# Substitutions in a minibinder against a TonB family C-terminal domain

The target was a TonB family C-terminal domain-containing protein from Neolewinella.

Target sequence: MALCDYLKNPSERKECMTEHIIKIIYGNLKWPPLARESCVEGMAVISFAVTETGVLEDFKIVRDPGAGTGEEALRVVKLLAEETGPWHPGTAGPDRKPVRVQYNMPVKFKLR

Starting binder sequence: GHFFFFYPFVVRDPDDSEATKRRKKEVGRLMLQVFILFDEGKEKEAEALLEEVKELAPEEEAEELEKIYEEFVRVMRQ

Predicted complex (target, then binder):
Amino acid sequence: MALCDYLKNPSERKECMTEHIIKIIYGNLKWPPLARESCVEGMAVISFAVTETGVLEDFKIVRDPGAGTGEEALRVVKLLAEETGPWHPGTAGPDRKPVRVQYNMPVKFKLR
Amino acid sequence: GHFFFFYPFVVRDPDDSEATKRRKKEVGRLMLQVFILFDEGKEKEAEALLEEVKELAPEEEAEELEKIYEEFVRVMRQ
């Protein structure tokens, strides 16, 4: 995430990234009217990949509480990708080669 | 009230053996179940499953899985 590249400390960059992700999700997440009316709660889970070049792709709803919550979580995760992409790719092995990484992002819908 | 957390559950290294690829995929699936159990209020079950998942992974990965769980719990309790 380029927004946090000015920080030298890897731990500080991770905190910076987490704070921006939280801000974007909280700032854009809307309670679906059907979910509110039907008292549907739960943890939606969106899967996506960060490619070897940092591109976010392959978004999927992997857990859907229903009543539009899965679709809303998907919308906001895609928005996150648009606002914060590209990400730094993950690395693996002794050569620290770029690798594709699959993420799960839980998004909790709770009425109270 | 709503909140989120993200977790990398599959690291795909093209040099990984097929057995390692299967293990990484299973670890990722099980960690999602750990999160679901915690979200359902089944913290003892989540912790027990986490310990089982850590046994599938090398020591360094197991330590990272523990850190990921601790951060998830911290976020969910806010």
């Amino acid at each position: 995430m380029a927004l946090c590249d000015y920080l030298k400390n890897p731990s500080e960059r991770k905190e910076c990234m987490t704070e921006h992700i939280i801000k974007i999700i909280y700032g854009n997440l809307k309670w679906p009217p059907l979910a509110r009316e039907s008292c549907v709660e739960g943890m939606a889970v969106i899967s996506f990949a960060v490619t070897e070049t940092g591109v976010l792709e392959d978004f999927k709803i992997v857990r859907d509480p229903g009543a539009g919550t899965g679709e809303e979580a998907l919308r906001v995760v895609k928005l996150l990708a648009e606002e914060t992409g590209p990400w730094h790719p993950g690395t693996a092995g002794p050569d620290r080669k770029p690798v594709r990484v699959q993420y799960n992002m839980p998004v909790k819908f709770k009425l109270r | 009230g709503h909140f989120f957390f993200f977790y990398p559950f599959v690291v795909r290294d093209p040099d990984d053996s097929e057995a390692t690829k299967r293990r990484k995929k299973e670890v990722g699936r099980l960690m999602l179940q750990v999160f679901i159990l915690f979200d359902e209020g089944k913290e003892k079950e989540a912790e027990a499953l986490l310990e089982e998942v850590k046994e599938l992974a090398p020591e360094e990965e197991a330590e990272e899985l523990e850190k990921i769980y601790e951060e998830f719990v911290r976020v969910m309790r806010q």

All structures and effects on binding were computed, not measured, with each outcome reflecting how a predicted interface was judged.

## Step 1: Tyr7 to Gly

Changing binder Tyr7 to Gly maintained predicted affinity. The tyrosine, in the binder's first strand, had only grazed target Tyr103 and Asn104, and glycine grazed those two and Pro106. The ring apparently contributed little in this setting. The starting design remained the incumbent, the best so far and the basis for the next substitution.

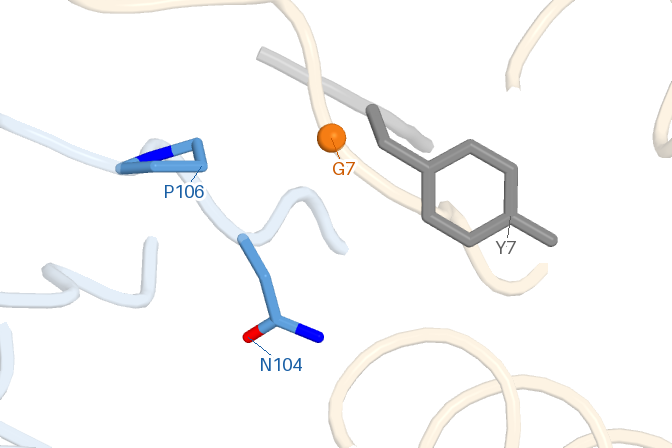
Binder Tyr7 to Gly near target Asn104 and Pro106, with the old side chain in gray, the new residue in orange and target residues in blue. Throughout, dashed lines are the polar contacts of just the one model drawn; the text goes by what most predictions agree on, which may be fewer bonds.

## Step 2: Phe9 to Leu

Phe9 to Leu, in the same binder strand, left computed affinity as it was. Phenylalanine had rested against target Tyr103, whereas leucine lay against Asn104 and formed a backbone hydrogen bond with Gln102. Binder His2 also gained packing against target Tyr26 and Phe109. The rearrangement brought no net advantage, so Phe9 stayed.

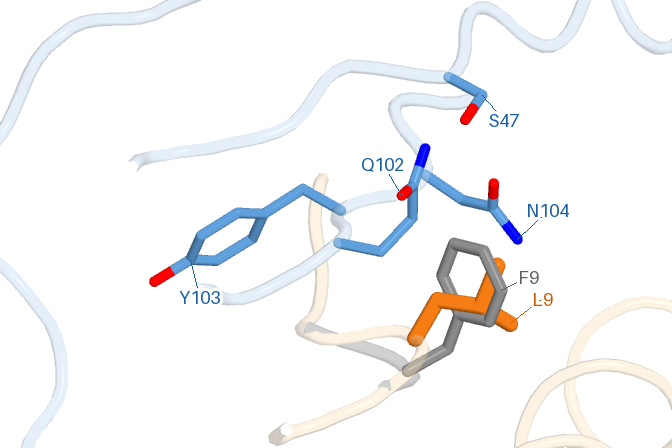
Binder Phe9 to Leu beside target Gln102, Tyr103 and Asn104.

## Step 3: Leu32 to Phe

Modelled with the target, the Leu32 to Phe variant seemed a weaker binder. Leucine, in the binder's first helix, had sat against target Val45. The variant could not be placed reliably, so crowding by the larger ring was only a possible explanation. The incumbent kept Leu32.

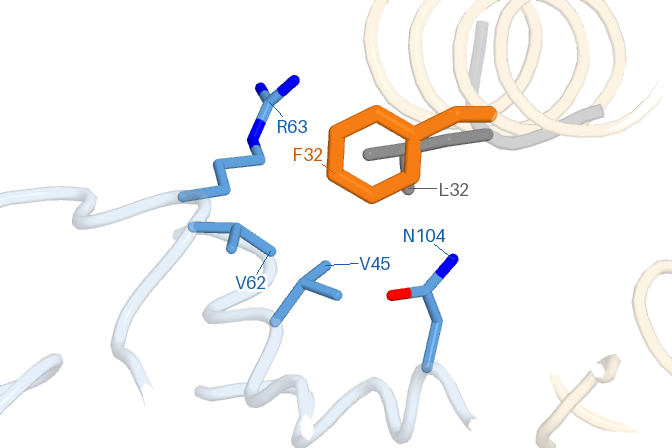
Binder Leu32 to Phe near target Val45, Val62 and Arg63.

## Step 4: Arg12 to Met

Predicted affinity held steady with Arg12 to Met, in the loop after the binder's first strand. Arginine had hydrogen-bonded to target Gln102 and paired backbones with target Arg100, lying against it despite their shared positive charge. Methionine would remove that repulsion, but its modelled position was too uncertain to interpret. It was not adopted.

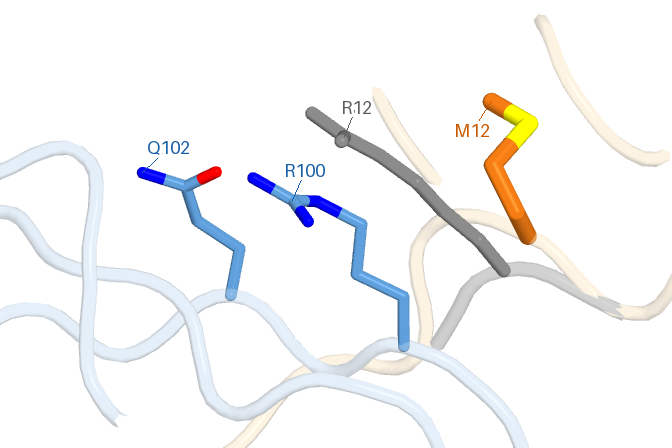
Binder Arg12 to Met beside target Arg100 and Gln102.

## Step 5: Val11 to Ile

Val11 to Ile made no appreciable difference to computed affinity. This binder strand residue had brushed target Ala92, Val99 and Arg100, and isoleucine made similarly faint contact with Val99, Arg100 and Val101. The extra carbon found no firm packing, and the incumbent stood.

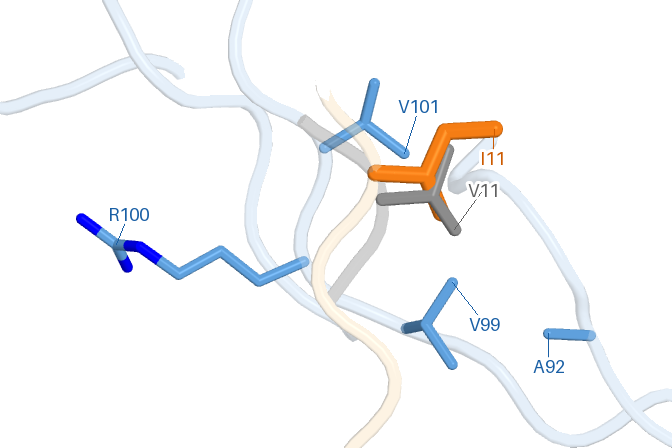
Binder Val11 to Ile near target Ala92, Val99, Arg100 and Val101.

## Step 6: His2 to Phe

The His2 to Phe variant was modelled as a far stronger binder. Histidine, near the beginning of the binder strand, had made a backbone hydrogen bond to target Tyr26. Phenylalanine kept it and nestled against target Tyr26, Leu29, Lys30, Trp31 and Phe109. This largely aromatic, hydrophobic patch probably suited a nonpolar ring better than polar histidine.

Nearby, binder Phe3 shifted from target Tyr26 to Lys110, binder Phe4 took up contact with target Tyr26, and binder Tyr7 gained a hydrogen bond to target Asn104. The variant became the incumbent.

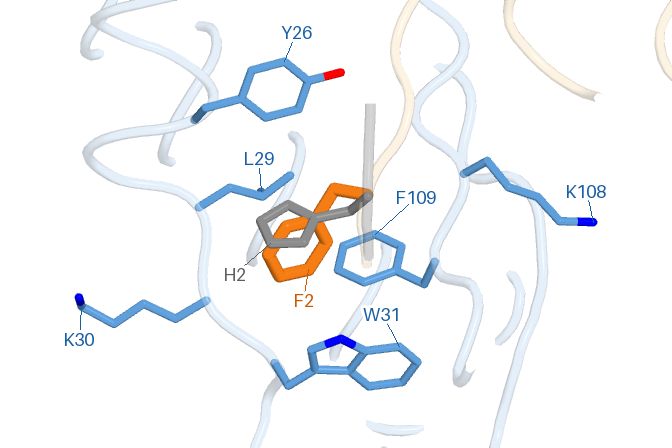
Binder His2 to Phe among target Tyr26, Leu29, Lys30, Trp31 and Phe109.

## Step 7: Pro8 to Leu

With binder Pro8 to Leu, predicted affinity fell sharply. Proline had pressed against target Tyr103, and the leucine variant yielded no dependable arrangement to compare. Proline restricts the backbone, so it may have held the strand in a suitable shape as well as fitting against the aromatic ring. Pro8 was retained.

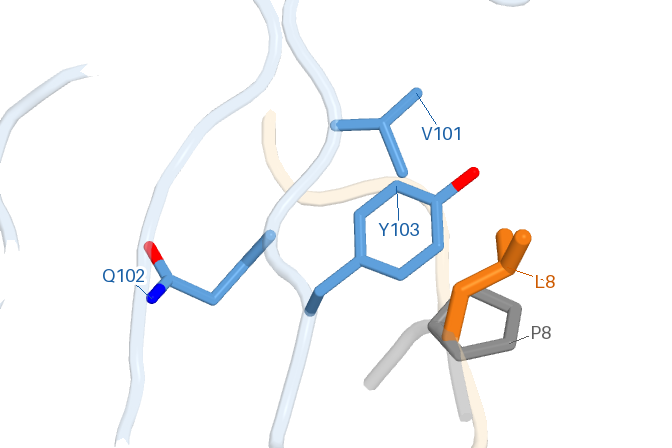
Binder Pro8 to Leu beside target Val101, Gln102 and Tyr103.

## Step 8: Phe3 to Val

Phe3 to Val, in the binder strand, improved computed affinity. Both residues paired backbones with target Lys108 and leaned against it, but valine gave up the contact with target Lys110. The contacts did not explain the gain, though a bulky ring may have been awkward between two lysines. Val3 joined Phe2 in the incumbent.

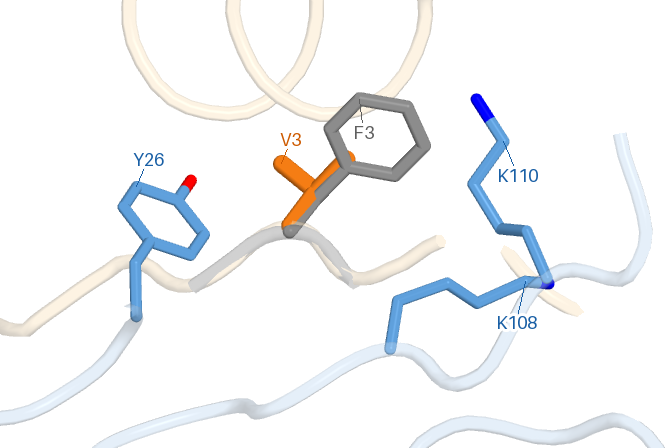
Binder Phe3 to Val near target Tyr26, Lys108 and Lys110.

## Step 9: Arg12 to Ile

In the modelled complex, the Arg12 to Ile variant seemed to bind no differently. Isoleucine preserved the backbone hydrogen bond and packing with target Arg100 while removing the like charge. Binder Phe6 gained contact with target Trp87, and binder Pro14 lost contact with target Lys97. Relieving the repulsion gave no net benefit, and Arg12 stayed.

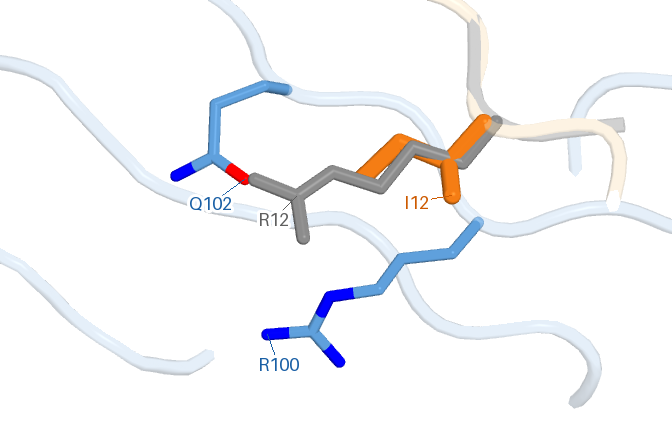
Binder Arg12 to Ile beside target Arg100 and Gln102.

## Step 10: Phe6 to Leu

Predicted affinity rose with Phe6 to Leu, midway along the binder strand. Phenylalanine had touched target Ile21, Tyr103 and Met105. Leucine kept the last two and exchanged Ile21 for target Phe48 and Trp87. A smaller aliphatic side chain may have settled into this hydrophobic pocket more easily than a rigid ring. Leu6 was carried forward.

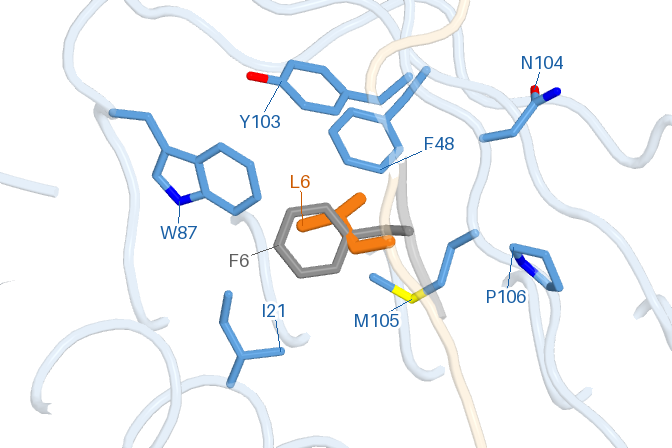
Binder Phe6 to Leu among target Ile21, Phe48, Trp87, Tyr103 and Met105.

## Step 11: Phe9 to Ala

Binder Phe9 to Ala strengthened computed binding. In the incumbent, phenylalanine had lain across target Gln102, Tyr103 and Asn104. Alanine kept only the Asn104 packing and the backbone hydrogen bond to Gln102, while binder Arg12 regained its hydrogen bond to target Gln102.

Less bulk perhaps let the paired strands sit together more comfortably. Leucine, neutral in step 2, may still have been too large, although it was tried in a different sequence background. Ala9 entered the incumbent.

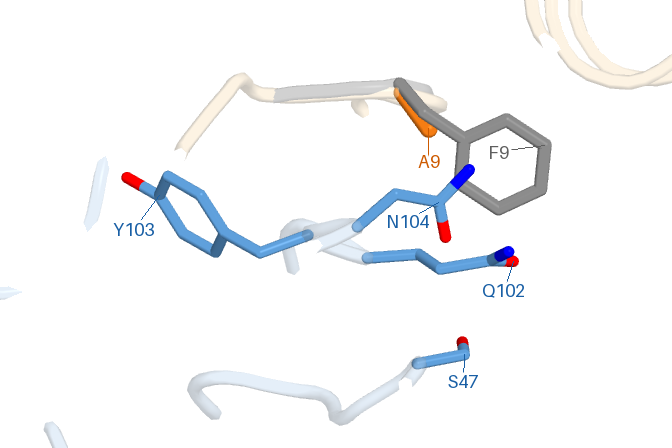
Binder Phe9 to Ala beside target Gln102, Tyr103 and Asn104.

## Step 12: Val10 to Ile

The Val10 to Ile variant appeared, as modelled, to bind about as well as the incumbent. Either residue at this binder strand position paired backbones with target Gln102 and rested against it. The longer side chain reached no new partner, and Val10 remained.

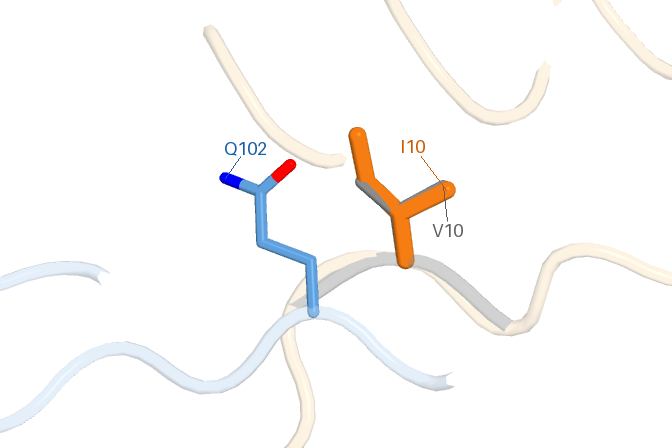
Binder Val10 to Ile beside target Gln102.

## Step 13: Asp39 to Ile

Predicted affinity was maintained after Asp39 to Ile, in the binder's first helix. Isoleucine kept aspartate's packing against target Met43 and Lys108 but lost its salt bridges to target Arg63 and Lys108. Binder Met76 gained a backbone hydrogen bond to that lysine. This bond and the more hydrophobic contact may have offset the loss. The incumbent was unchanged.

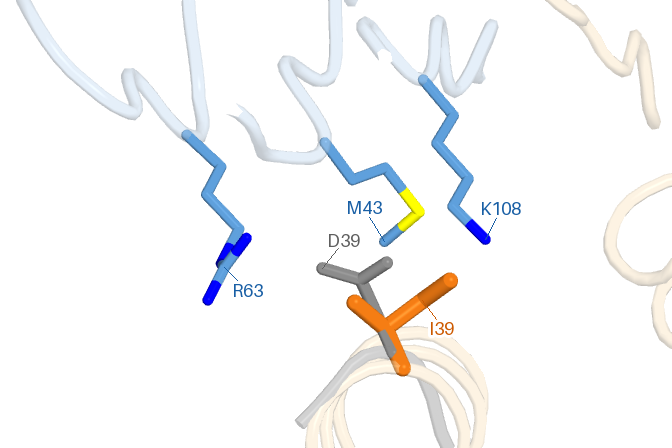
Binder Asp39 to Ile near target Met43, Arg63 and Lys108.

## Step 14: Arg12 to Glu

Binder Arg12 to Glu left expected affinity where it was. Reversing the charge turned the repulsion with target Arg100 into a salt bridge and preserved the backbone pairing. However, the hydrogen bond to target Gln102 disappeared, as did binder Val3's packing against target Lys108. Salt bridges often add little when water competes for the charges, which may have applied here. Glutamate was not kept.

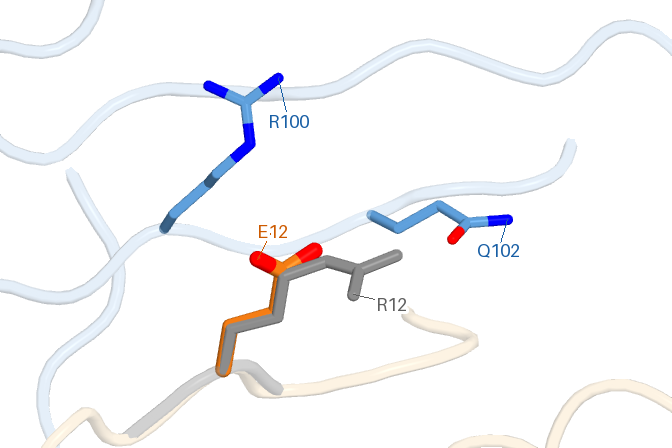
Binder Arg12 to Glu beside target Arg100 and Gln102.

## Step 15: Leu6 to Ile

Modelled on the target, the Leu6 to Ile variant seemed an equivalent binder. Isoleucine held on to target Tyr103 and Met105 but lost Phe48 and Trp87, while binder Phe2 recovered a backbone hydrogen bond to target Tyr26. The tie suggested that step 10 owed more to replacing the ring than to reaching those two aromatic residues. Leu6 stayed.

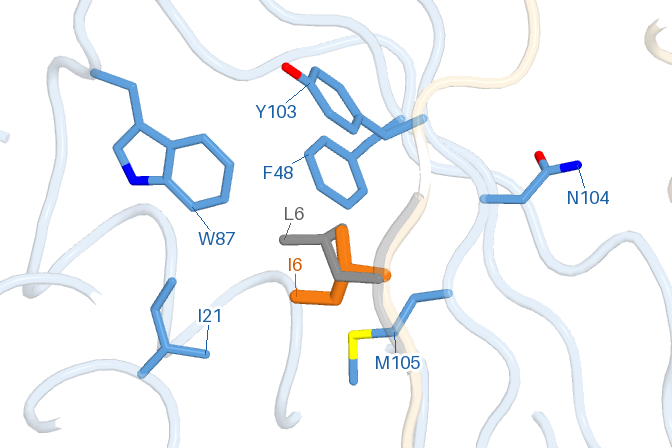
Binder Leu6 to Ile among target Phe48, Trp87, Tyr103 and Met105.

## Step 16: Val3 to Asp

With binder Val3 to Asp, computed affinity stayed level. Aspartate kept the backbone pairing with target Lys108 but traded packing there for a salt bridge to target Lys110. Binder Phe2 gained a backbone hydrogen bond to target Tyr26, and binder Phe4 lost contact with target Met105. The position seemed to accept a small residue whether nonpolar or acidic. The incumbent kept Val3.

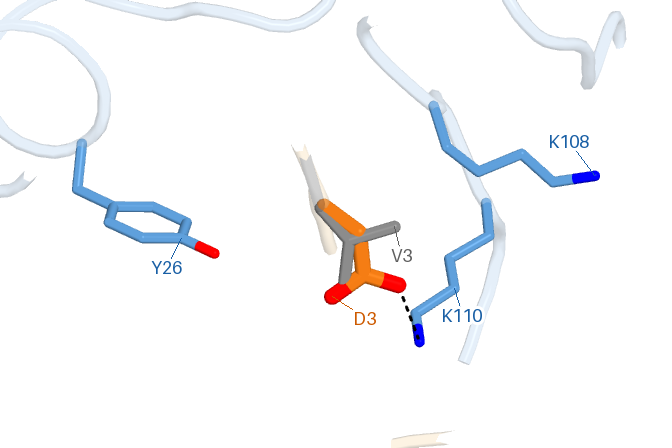
Binder Val3 to Asp near target Tyr26, Lys108 and Lys110.

## Step 17: Asp39 to Tyr

Binder Asp39 to Tyr had little effect on predicted affinity. Tyrosine gave up both salt bridges and lay against target Gly42 as well as Met43 and Lys108. Backbone hydrogen bonds appeared from binder Phe4 to target Tyr26 and from binder Met76 to target Lys108. As with isoleucine, other contacts apparently compensated for the charge, and Asp39 remained.

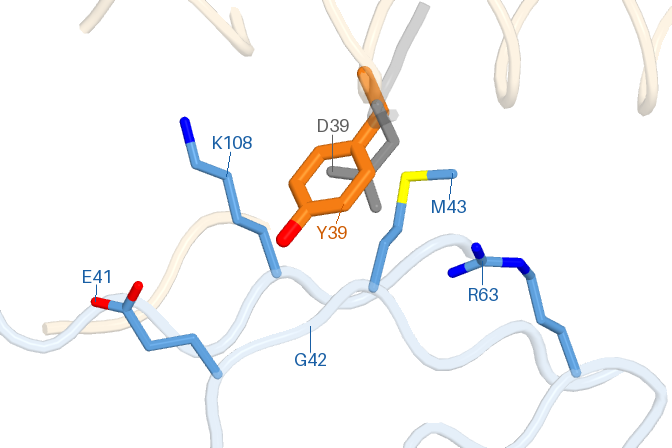
Binder Asp39 to Tyr near target Gly42, Met43, Arg63 and Lys108.

## The final design: His2 to Phe, Phe3 to Val, Phe6 to Leu and Phe9 to Ala

The best design was the incumbent from step 11, which carried these four substitutions. It was predicted to bind far better than the start, and its interface was modelled with confidence.

Final binder sequence: GFVFFLYPAVVRDPDDSEATKRRKKEVGRLMLQVFILFDEGKEKEAEALLEEVKELAPEEEAEELEKIYEEFVRVMRQ

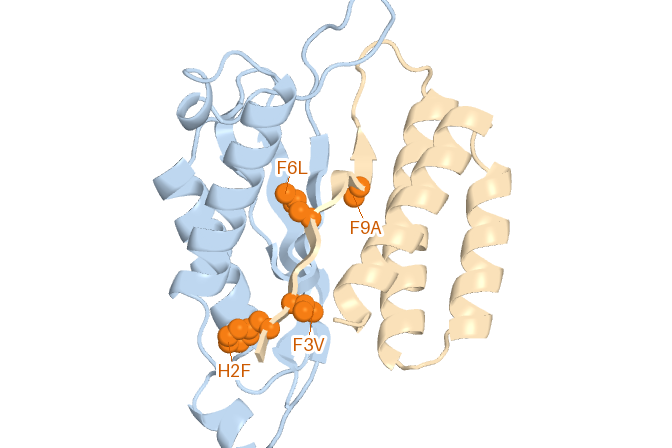
The final complex, with the target in pale blue, the binder in pale orange and the substituted side chains as orange spheres.

## What the predictions favored

The predictions favored a binder whose first twelve residues ran alongside target Arg100 to Lys110, joined by backbone hydrogen bonds. The largest gain came from phenylalanine at binder position 2, against the target patch around Tyr26, Trp31 and Phe109. Binder position 6 preferred leucine or isoleucine near target Tyr103 and Met105, and position 8 favored proline. Binder Phe4 covered a broad hydrophobic surface including target Ile21, Ile22, Ile25 and Val107, though it was never varied.

Between these anchors, smaller side chains did better: valine or aspartate at binder position 3 and alanine at position 9. Binder positions 7, 10, 11, 12 and 39 tolerated the substitutions tried, and adding or removing salt bridges made little predicted difference. The choices to avoid in the binder were histidine at position 2, phenylalanine at positions 3, 6 and 9, phenylalanine in place of the Leu32 that met target Val45, and especially leucine in place of Pro8.